Supplementary note: sequential changes to a nanobody against a TPP-binding domain protein from Chloroflexota

The target was the thiamine pyrophosphate (TPP) enzyme TPP-binding domain-containing protein from Chloroflexota, possibly one domain of a longer chain. The binder was a 122-residue nanobody.

Target sequence: MDRFEATQWLVAHLTDQPVISNLGPATGDLFVAGDRPLNFYMWGALGVTSAVGLGVALATPDRKVLILDGDGSLLMGLGTLATIADQAPKNLVHIVWDNSQWAETGGQPTHTATVADLAAIARGAGVGKALRVERLEEFQEAVRRALQEDGPWCIVARIQERGRKGFPPNEPEANLLTFRRALKSS

Starting binder sequence: QVQLVESGGGLVQAGGSLRLSCAASGLISILAAMGWFRQAPGKEREFVAAILPGDLTFYADSVKGRFTISRDNSKNTQYLQMNSLKPEDTAVYYCAASRIATHSDREEYDYWGQGTQVTVSS

This is the structural model for those sequences.
């Protein structure tokens, strides 16, 4: 699926949910799709997006909290999946953008995976509501369920990304202040 | 190798119920998701229901509230309970299984049964 199209749809279906987005193209797509006071854009720290999102979910248990993570960032911080499973935050929706492609080898089926199966890893760490989605319609249904039903959810979305749409200003202190105020006012 | 065998199809009056079964055999330890698809004459095979690890379930909008997917891991069997059947539910029903935790994408399903006919008379 196209990550920007999925992100546009996601933003159109959010109201009071905080979103923590991984450094890089995920943050760019989120910013262009809809900059909000409840968007927190990770800067400078690889592998910690899921841990920050967990912390926000534990601090604001009365609303859903979304993580827009990258496959590389999650692979650098896999231990956080075990912490998410142990803390069992009902309000956490962990979305992982996986830009790994299906690899076809000579004479193999079209479903041969050549990279880590992050949904299987999340289940192995104890996250029960972990799945992989390939099509936009599958992503939309999984997110609708996750916004209404107890988590933690781990939705690994297979994407075909094509360049950067834009990017928020490199002002992480201003973003943090705005985000913190928005959490308290909502 | 995985083999899937459906049973429980048949003829039923509208408003009636059927329970489909799908027995899995062979190298079943590699399976992550199981599902049901259906195909009416002249139509494409469409998603009906899936059951993922942790008993996470998904349904097509046309069957929500009427159909229930379940499984018994001790018997390596999944079930589709079909209630309040309608003539539009008439189709060949296929059991399917995947090595990944997928739900409605039929291209992600690796293994298929032969199908069982369900006919709902008005």
């Amino acid at each position: 699926m196209d990550r920007f199209e999925a992100t546009q749809w996601l933003v159109a279906h959010l109201t009071d949910q905080p979103v923590i987005s991984n450094l890089g193209p995920a943050t760019g797509d989120l910013f262009v799709a809809g900059d909000r006071p409840l968007n927190f854009y990770m800067w400078g720290a690889l592998g910690v997006t899921s841990a920050v999102g967990l912390g926000v979910a534990l601090a604001t248990p009365d609303r859903k909290v979304l993580i827009l993570d990258g496959d590389g960032s999650l692979l650098m911080g896999l231990g956080t999946l075990a912490t998410i499973a142990d803390q069992a935050p009902k309000n956490l929706v962990h979305i992982v953008w996986d830009n790994s492609q299906w690899a076809e080898t000579g004479g193999q089926p079209t479903h041969t995976a050549t990279v880590a199966d992050l949904a299987a890893i999340a289940r192995g760490a104890g996250v029960g509501k972990a799945l992989r989605v390939e099509r936009l319609e599958e992503f939309q249904e999984a997110v609708r369920r996750a916004l209404q039903e107890d988590g933690p959810w781990c939705i690994v979305a297979r994407i075909q990304e094509r360049g950067r749409k834009g990017f928020p200003p490199n002002e992480p202190e201003a973003n943090l202040l705005t985000f913190r105020r928005a959490l308290k006012s909502s | 190798q995985v083999q899937l065998v459906e049973s429980g199809g048949g003829l039923v009056q509208a408003g009636g119920s059927l329970r489909l079964s799908c027995a899995a055999s062979g190298l079943i330890s590699i399976l992550a998701a199981m599902g049901w698809f259906r195909q009416a004459p002249g139509k494409e095979r469409e998603f009906v229901a899936a059951i993922l690890p942790g008993d996470l379930t998904f349904y097509a909008d046309s069957v929500k509230g009427r159909f229930t997917i379940s499984r018994d891991n001790s018997k390596n069997t999944q079930y589709l309970q079909m209630n309040s059947l309608k003539p539009e539910d008439t189709a060949v029903y296929y059991c399917a299984a995947s090595r990944i935790a997928t739900h409605s994408d039929r291209e992600e399903y690796d293994y298929w049964g032969q199908g069982t006919q369900v006919t709902v008379s008005s």

Both chains are numbered sequentially as shown, so binder numbers do not follow an antibody scheme. Structures and outcomes alike were computed, the latter judged from the modelled complexes; nothing was measured. Each trial was compared with the reference, the best design so far, and its changes were kept only if it was predicted to improve on it.

The site on the target combined strand residues Ala130 to Val133 and Trp153 with a neighbouring helix carrying Glu138, Glu141 and Arg145, and a loop with Glu134 and Arg135. In the starting model, binder CDR2 supplied Leu52 and Phe58 against target Leu131, Pro53 against Arg123, and Leu56 against Trp153. Binder Lys64, in the framework, formed a salt bridge with Glu141. In CDR3, the backbone of Ala101 hydrogen-bonded to the backbone of Arg132, while His103, Ser104, Asp105 and Glu108 lay near Glu134, Arg135 and Glu138.

1. Trial 1 combined L56D in CDR2 with E108V in CDR3. The pair was predicted to bind far worse, and the reference was unchanged. Leu56 had packed against target Trp153, and Glu108 had sat against Glu134, a residue of like charge. The model gave no dependable placement for the variant, so its new contacts could not be read. An acid in place of a greasy side chain beside Trp153 may have contributed, but the two changes were not separated.

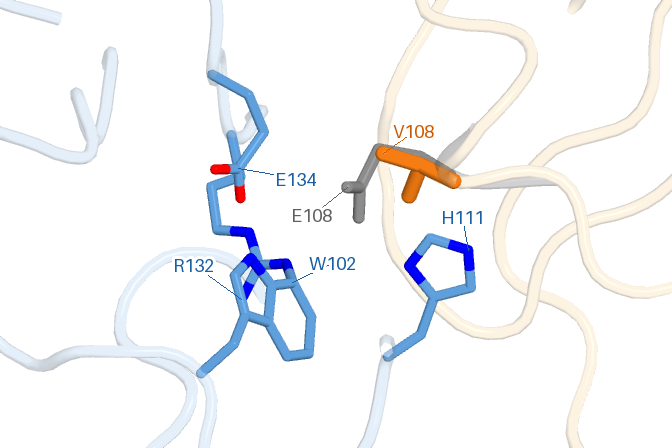
Close-up of E108V laid onto the earlier design's pose, with the old side chain in gray, the new one in orange and target residues Trp102, His111, Arg132 and Glu134 in blue. Dashes in these pictures mark polar contacts in a single prediction; some don't hold up in repeat predictions, and the text doesn't count them.

2. Trial 2 made a single CDR3 change, D105N. The modelled interaction got stronger, and the variant became the reference. Asp105 had packed on target Arg135 but also lay close to the like-charged Glu138. Asn105 kept the packing and its backbone hydrogen bond to Glu138, and added a hydrogen bond to Arg135; the Ser104 backbone bond to Glu138 was lost. Removing a negative charge near Glu138 probably helped.

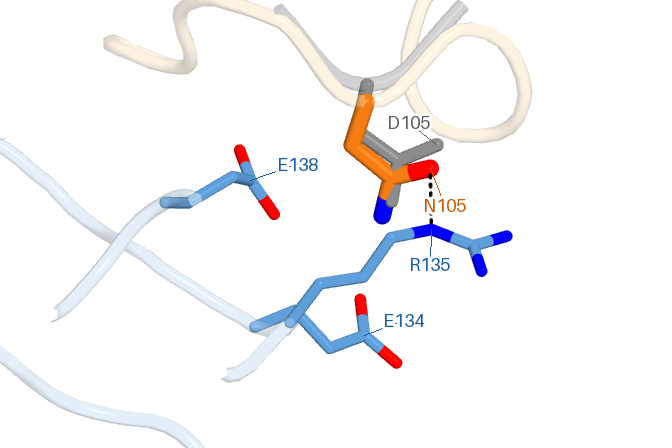
Close-up of D105N with target residues Glu134, Arg135 and Glu138.

3. Trial 3 paired F58I in CDR2 with I100V in CDR3. It was expected to be a much weaker binder, and the reference stayed in place. Phe58 had covered target Leu131 and Glu141, and Ile100 had rested on Arg132. No reliable pose emerged for the variant. Both replacements were smaller and still hydrophobic, so lost bulk is a possible cause, though the share of each change is unknown.

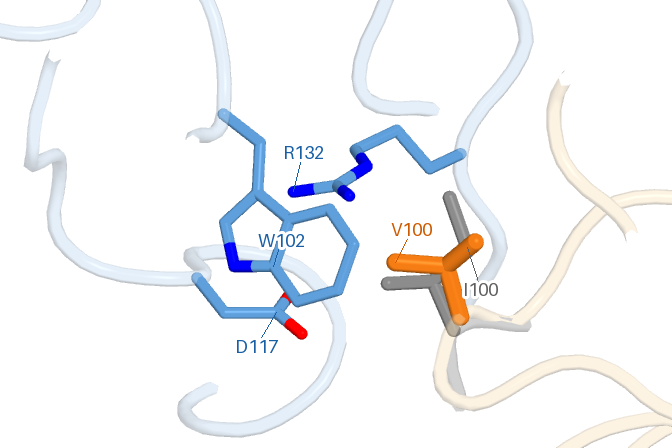
Close-up of I100V laid onto the earlier design's pose, with target residues Trp102, Asp117 and Arg132.

4. Trial 4 tested L56I alone, in CDR2. Despite the modest swap, it was predicted to bind far worse and was not kept. Leu56 had packed on target Trp153; where Ile56 would sit could not be modelled with confidence. The two side chains match in size and polarity, so the contacts do not explain the drop. It may reflect sensitivity to side-chain shape.

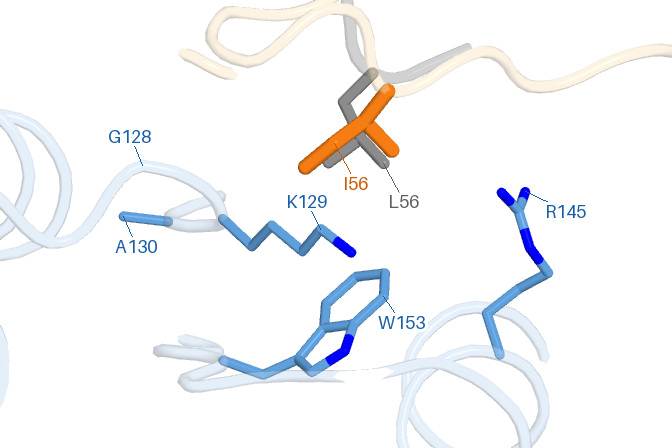
Close-up of L56I with target residues Gly128, Lys129, Ala130, Arg145 and Trp153.

5. Trial 5 changed two neighbours in CDR3, A101Q and T102E. The modelled interaction became far weaker, and the reference held. Ala101 had packed on target Leu131 while its backbone hydrogen-bonded to the backbone of Arg132; Thr102 had made only slight contact with Arg132 and Glu138. The variant had no trustworthy pose. A larger, polar side chain facing Leu131 may have fitted poorly, but the pair was never split.

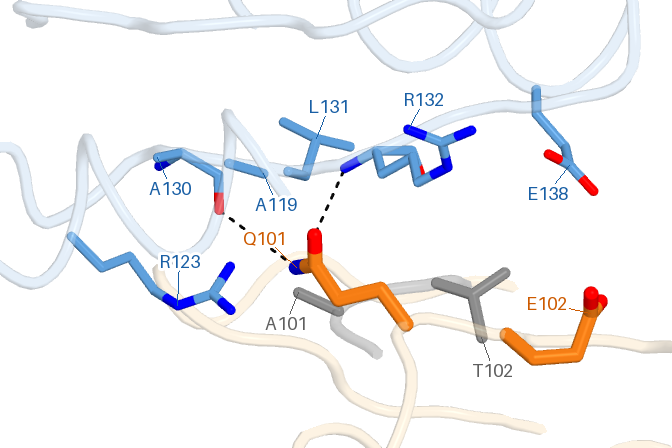
Close-up of A101Q and T102E with target residues Ala119, Arg123, Ala130, Leu131, Arg132 and Glu138.

6. Trial 6 joined H103F and E107D, both in CDR3. The pair was expected to be a stronger binder and became the new reference. His103 had packed on target Glu138 and hydrogen-bonded to its backbone; Phe103 gave up that bond but packed across Leu131, Glu138 and Glu141. Glu107 had formed a salt bridge with Arg135, whereas the shorter Asp107 made no steady contact. The wider hydrophobic contact of Phe103 may have outweighed these losses, though neither change was tested alone.

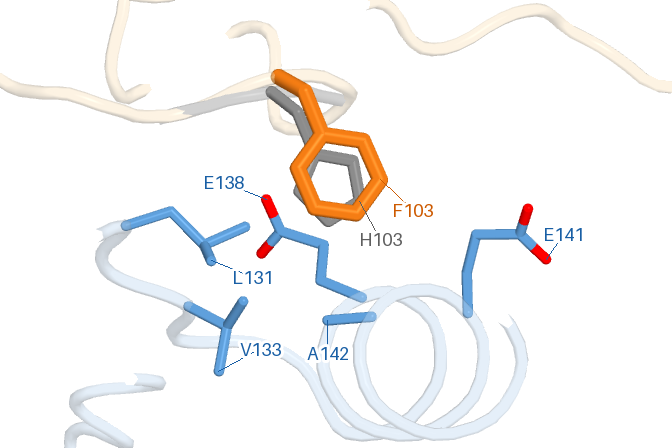
Close-up of H103F with target residues Leu131, Val133, Glu138, Glu141 and Ala142.

7. Trial 7 made one CDR3 change, T102I. Predicted binding was about the same, so the change was not carried forward. Thr102 had hydrogen-bonded to target Glu138; Ile102 packed on Arg132 instead. Ser104 gained hydrogen bonds to Glu138 and Glu108 packed on Glu134, while Ala101 lost its packing on Leu131. These gains and losses may simply have balanced.

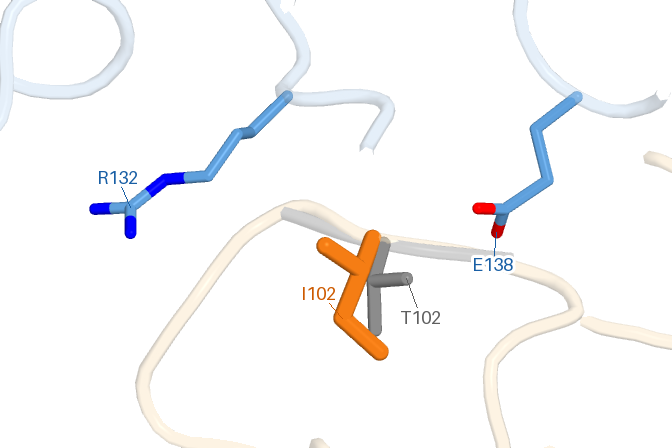
Close-up of T102I with target residues Arg132 and Glu138.

8. Trial 8 combined F58W in CDR2 with I100E in CDR3. This variant was predicted to bind worse, and the reference was retained. Trp58 reached more of the target than Phe58 had, adding Ala142, Arg145 and Trp153 to Leu131 and Glu141. Glu100 formed a salt bridge with Arg132 but lay near the like-charged Asp117. Meanwhile Leu52 and Ala101 lost their packing on Leu131, and Lys64 lost its salt bridge with Glu141. The larger Trp may have displaced these neighbours, but I100E could equally have been responsible.

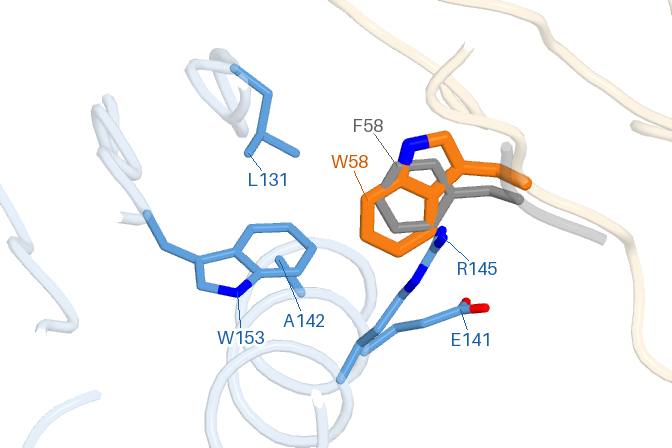
Close-up of F58W with target residues Leu131, Glu141, Ala142, Arg145 and Trp153.

9. Trial 9 tested S104N alone, in CDR3. The modelled interaction weakened, and the change was dropped. The residue kept its backbone hydrogen bond to target Arg135, and Asn104 added a second hydrogen bond to the same residue. In exchange, Asn105 lost its backbone bond to Glu138. The larger side chain may have disturbed its neighbour, although one bond gained for one lost does not clearly account for the result.

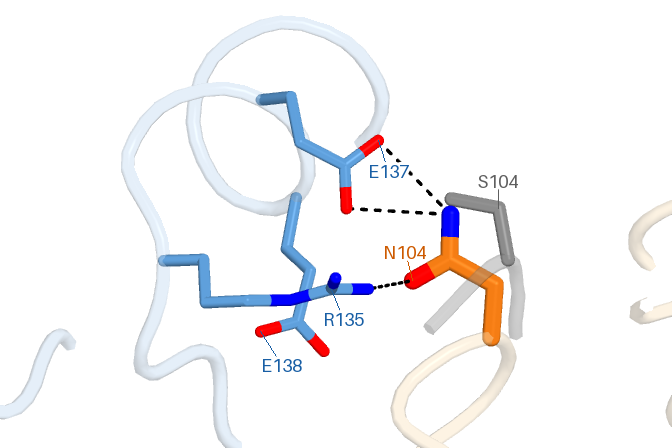
Close-up of S104N with target residues Arg135, Glu137 and Glu138.

10. Trial 10 paired S98A and E108R, both in CDR3. The variant was predicted to bind better and replaced the reference. Residue 98 made no steady target contact before or after. At 108, Glu had faced the like-charged target Glu134; Arg108 packed on that residue and formed a salt bridge with it, despite lying near Arg158, also positive. The charge reversal is the likelier source of the gain, but S98A was not tested separately.

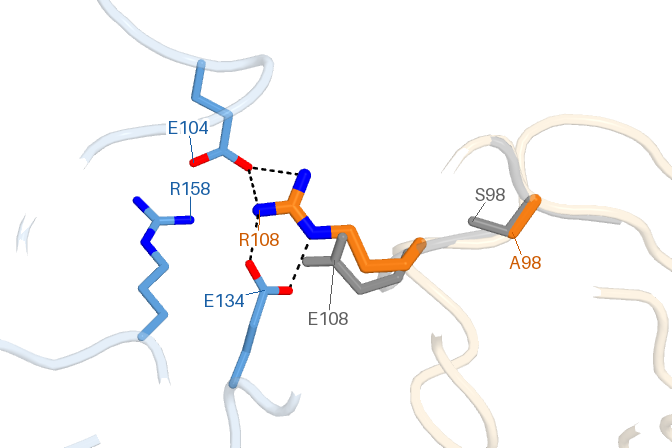
Close-up of E108R and S98A with target residues Glu104, Glu134 and Arg158.

11. Trial 11 brought together L56Y in CDR2 and T102W in CDR3. It was expected to be a far weaker binder, leaving the reference as it was. Leu56 now packed on target Lys129 as well as Trp153, while Thr102 only grazed Arg132 and Glu138. No dependable pose was found with the two aromatic residues. Their added bulk may not have been accommodated, but which one mattered is unknown.

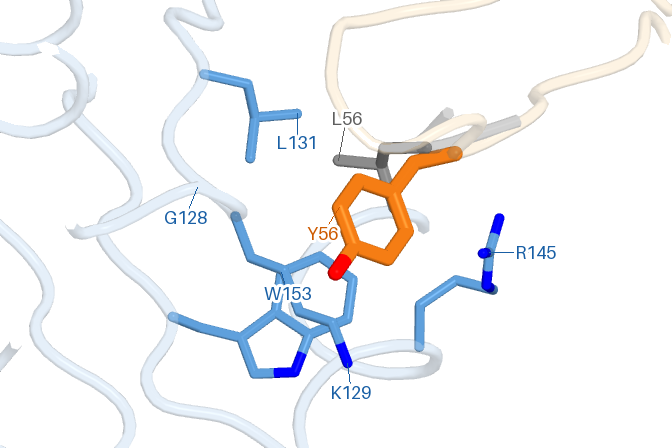
Close-up of L56Y with target residues Gly128, Lys129, Leu131, Arg145 and Trp153.

12. Trial 12 changed two CDR2 residues, L52V and F58W. Predicted binding was worse, and neither change was kept. Leu52 had packed on target Leu131; the smaller Val52 made no steady contact. Trp58 held Leu131 and Glu141 and added Ala142 and Arg145. The extra contacts evidently did not compensate in the model, perhaps because Val52 was too short to reach Leu131.

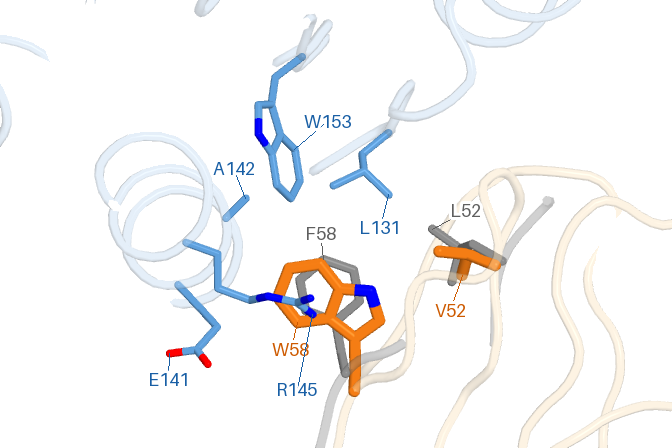
Close-up of F58W and L52V with target residues Leu131, Glu141, Ala142, Arg145 and Trp153.

13. Trial 13 combined I100G and T102E in CDR3. The modelled interaction got weaker, and the reference stood. Ile100 had lightly touched target Asp117 and Arg132; Gly100 kept only a faint contact with Arg132. Glu102 packed on Arg132 and formed a salt bridge with it, but sat near the like-charged Glu138. Ser104 gained a hydrogen bond to Glu138, and Arg108 lost its packing on Glu134. Repulsion at Glu138 may have offset the new salt bridge.

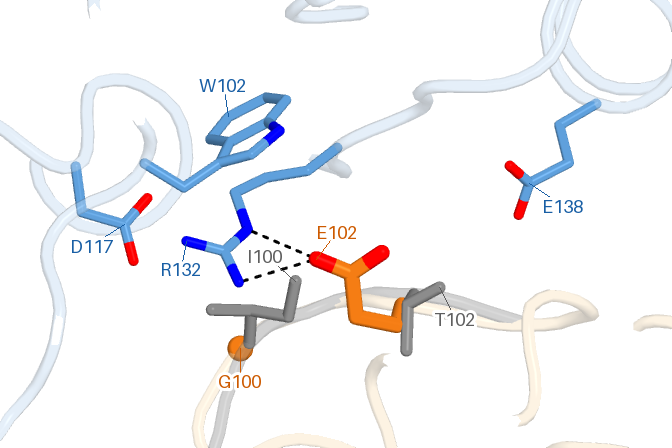
Close-up of T102E and I100G with target residues Trp102, Asp117, Arg132 and Glu138.

14. Trial 14 joined A32G in CDR1 with L56D in CDR2. It was predicted to bind far worse and was set aside. Ala32 had brushed target Arg123, a contact Gly32 lacked. Asp56 formed a salt bridge with Lys129 but lay near the like-charged Glu149 and no longer packed on Trp153. Leu52 also lost Leu131, and Phe58 lost Glu141. One salt bridge probably could not repay the lost hydrophobic packing.

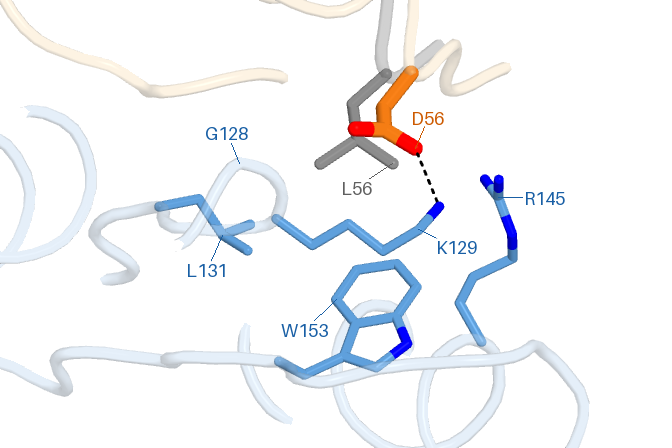
Close-up of L56D with target residues Gly128, Lys129, Leu131, Arg145 and Trp153.

15. Trial 15 paired A32E in CDR1 with I100N in CDR3. The result was expected to be a weaker binder, and the reference was not replaced. Glu32 formed a salt bridge with target Arg123 but lay near the like-charged Asp117, while Asn100 packed on Trp102. Ser104 gained hydrogen bonds to Glu138, yet Leu56 lost its packing on Lys129 and Ala101 its packing on Leu131. The new polar contacts may not have made up for that lost packing.

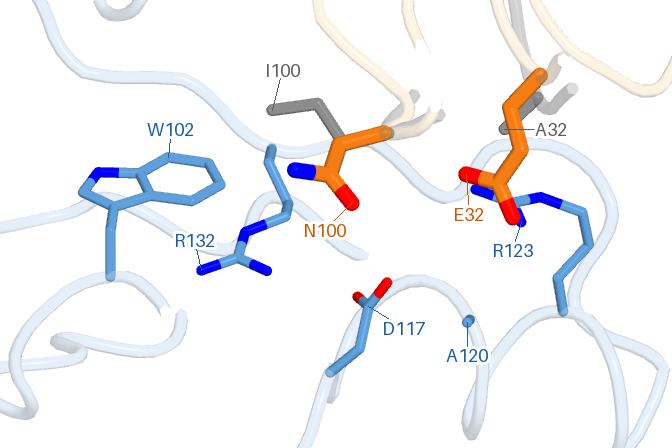
Close-up of I100N and A32E with target residues Trp102, Asp117, Ala120, Arg123 and Arg132.

The best design overall was the variant from trial 10, which carried S98A, H103F, D105N, E107D and E108R. It was predicted to bind far better than the starting nanobody, with a confidently modelled interface.

Final binder sequence: QVQLVESGGGLVQAGGSLRLSCAASGLISILAAMGWFRQAPGKEREFVAAILPGDLTFYADSVKGRFTISRDNSKNTQYLQMNSLKPEDTAVYYCAAARIATFSNRDRYDYWGQGTQVTVSS

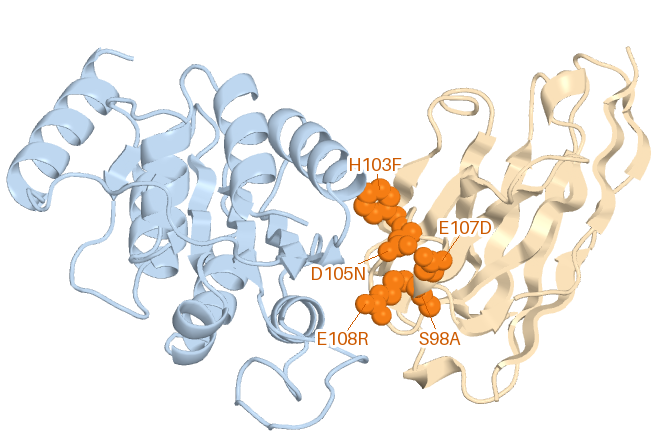
The whole final complex, with the target in pale blue, the binder in pale orange and the side chains that differ from the start as orange spheres.

For this target, the predictions favored a hydrophobic core from CDR2 and CDR3 with matched charges around it. Leu56, against Trp153 and Lys129, was the most sensitive position: Ile alone was far worse, and Asp and Tyr were far worse in pairs. Leu52 and Phe58 appeared best left alone beside Leu131; Val52, Ile58 and Trp58 appeared only in weaker pairs. A small residue at 101 kept contact with Leu131, and Phe103 probably extended that packing.

Near Glu134 and Glu138, the predictions favored neutral or positive side chains: Asn105 helped by itself, and Arg108 helped alongside S98A. Position 102 tolerated Ile but gained nothing from it, and Ser104 was better than Asn. Every replacement of Ile100 came in a weaker pair, so keeping it is the cautious choice. What to avoid, on these predictions, is an acid close to the target's own acids, and a new polar contact or added bulk bought at the cost of packing on Leu131 or Trp153.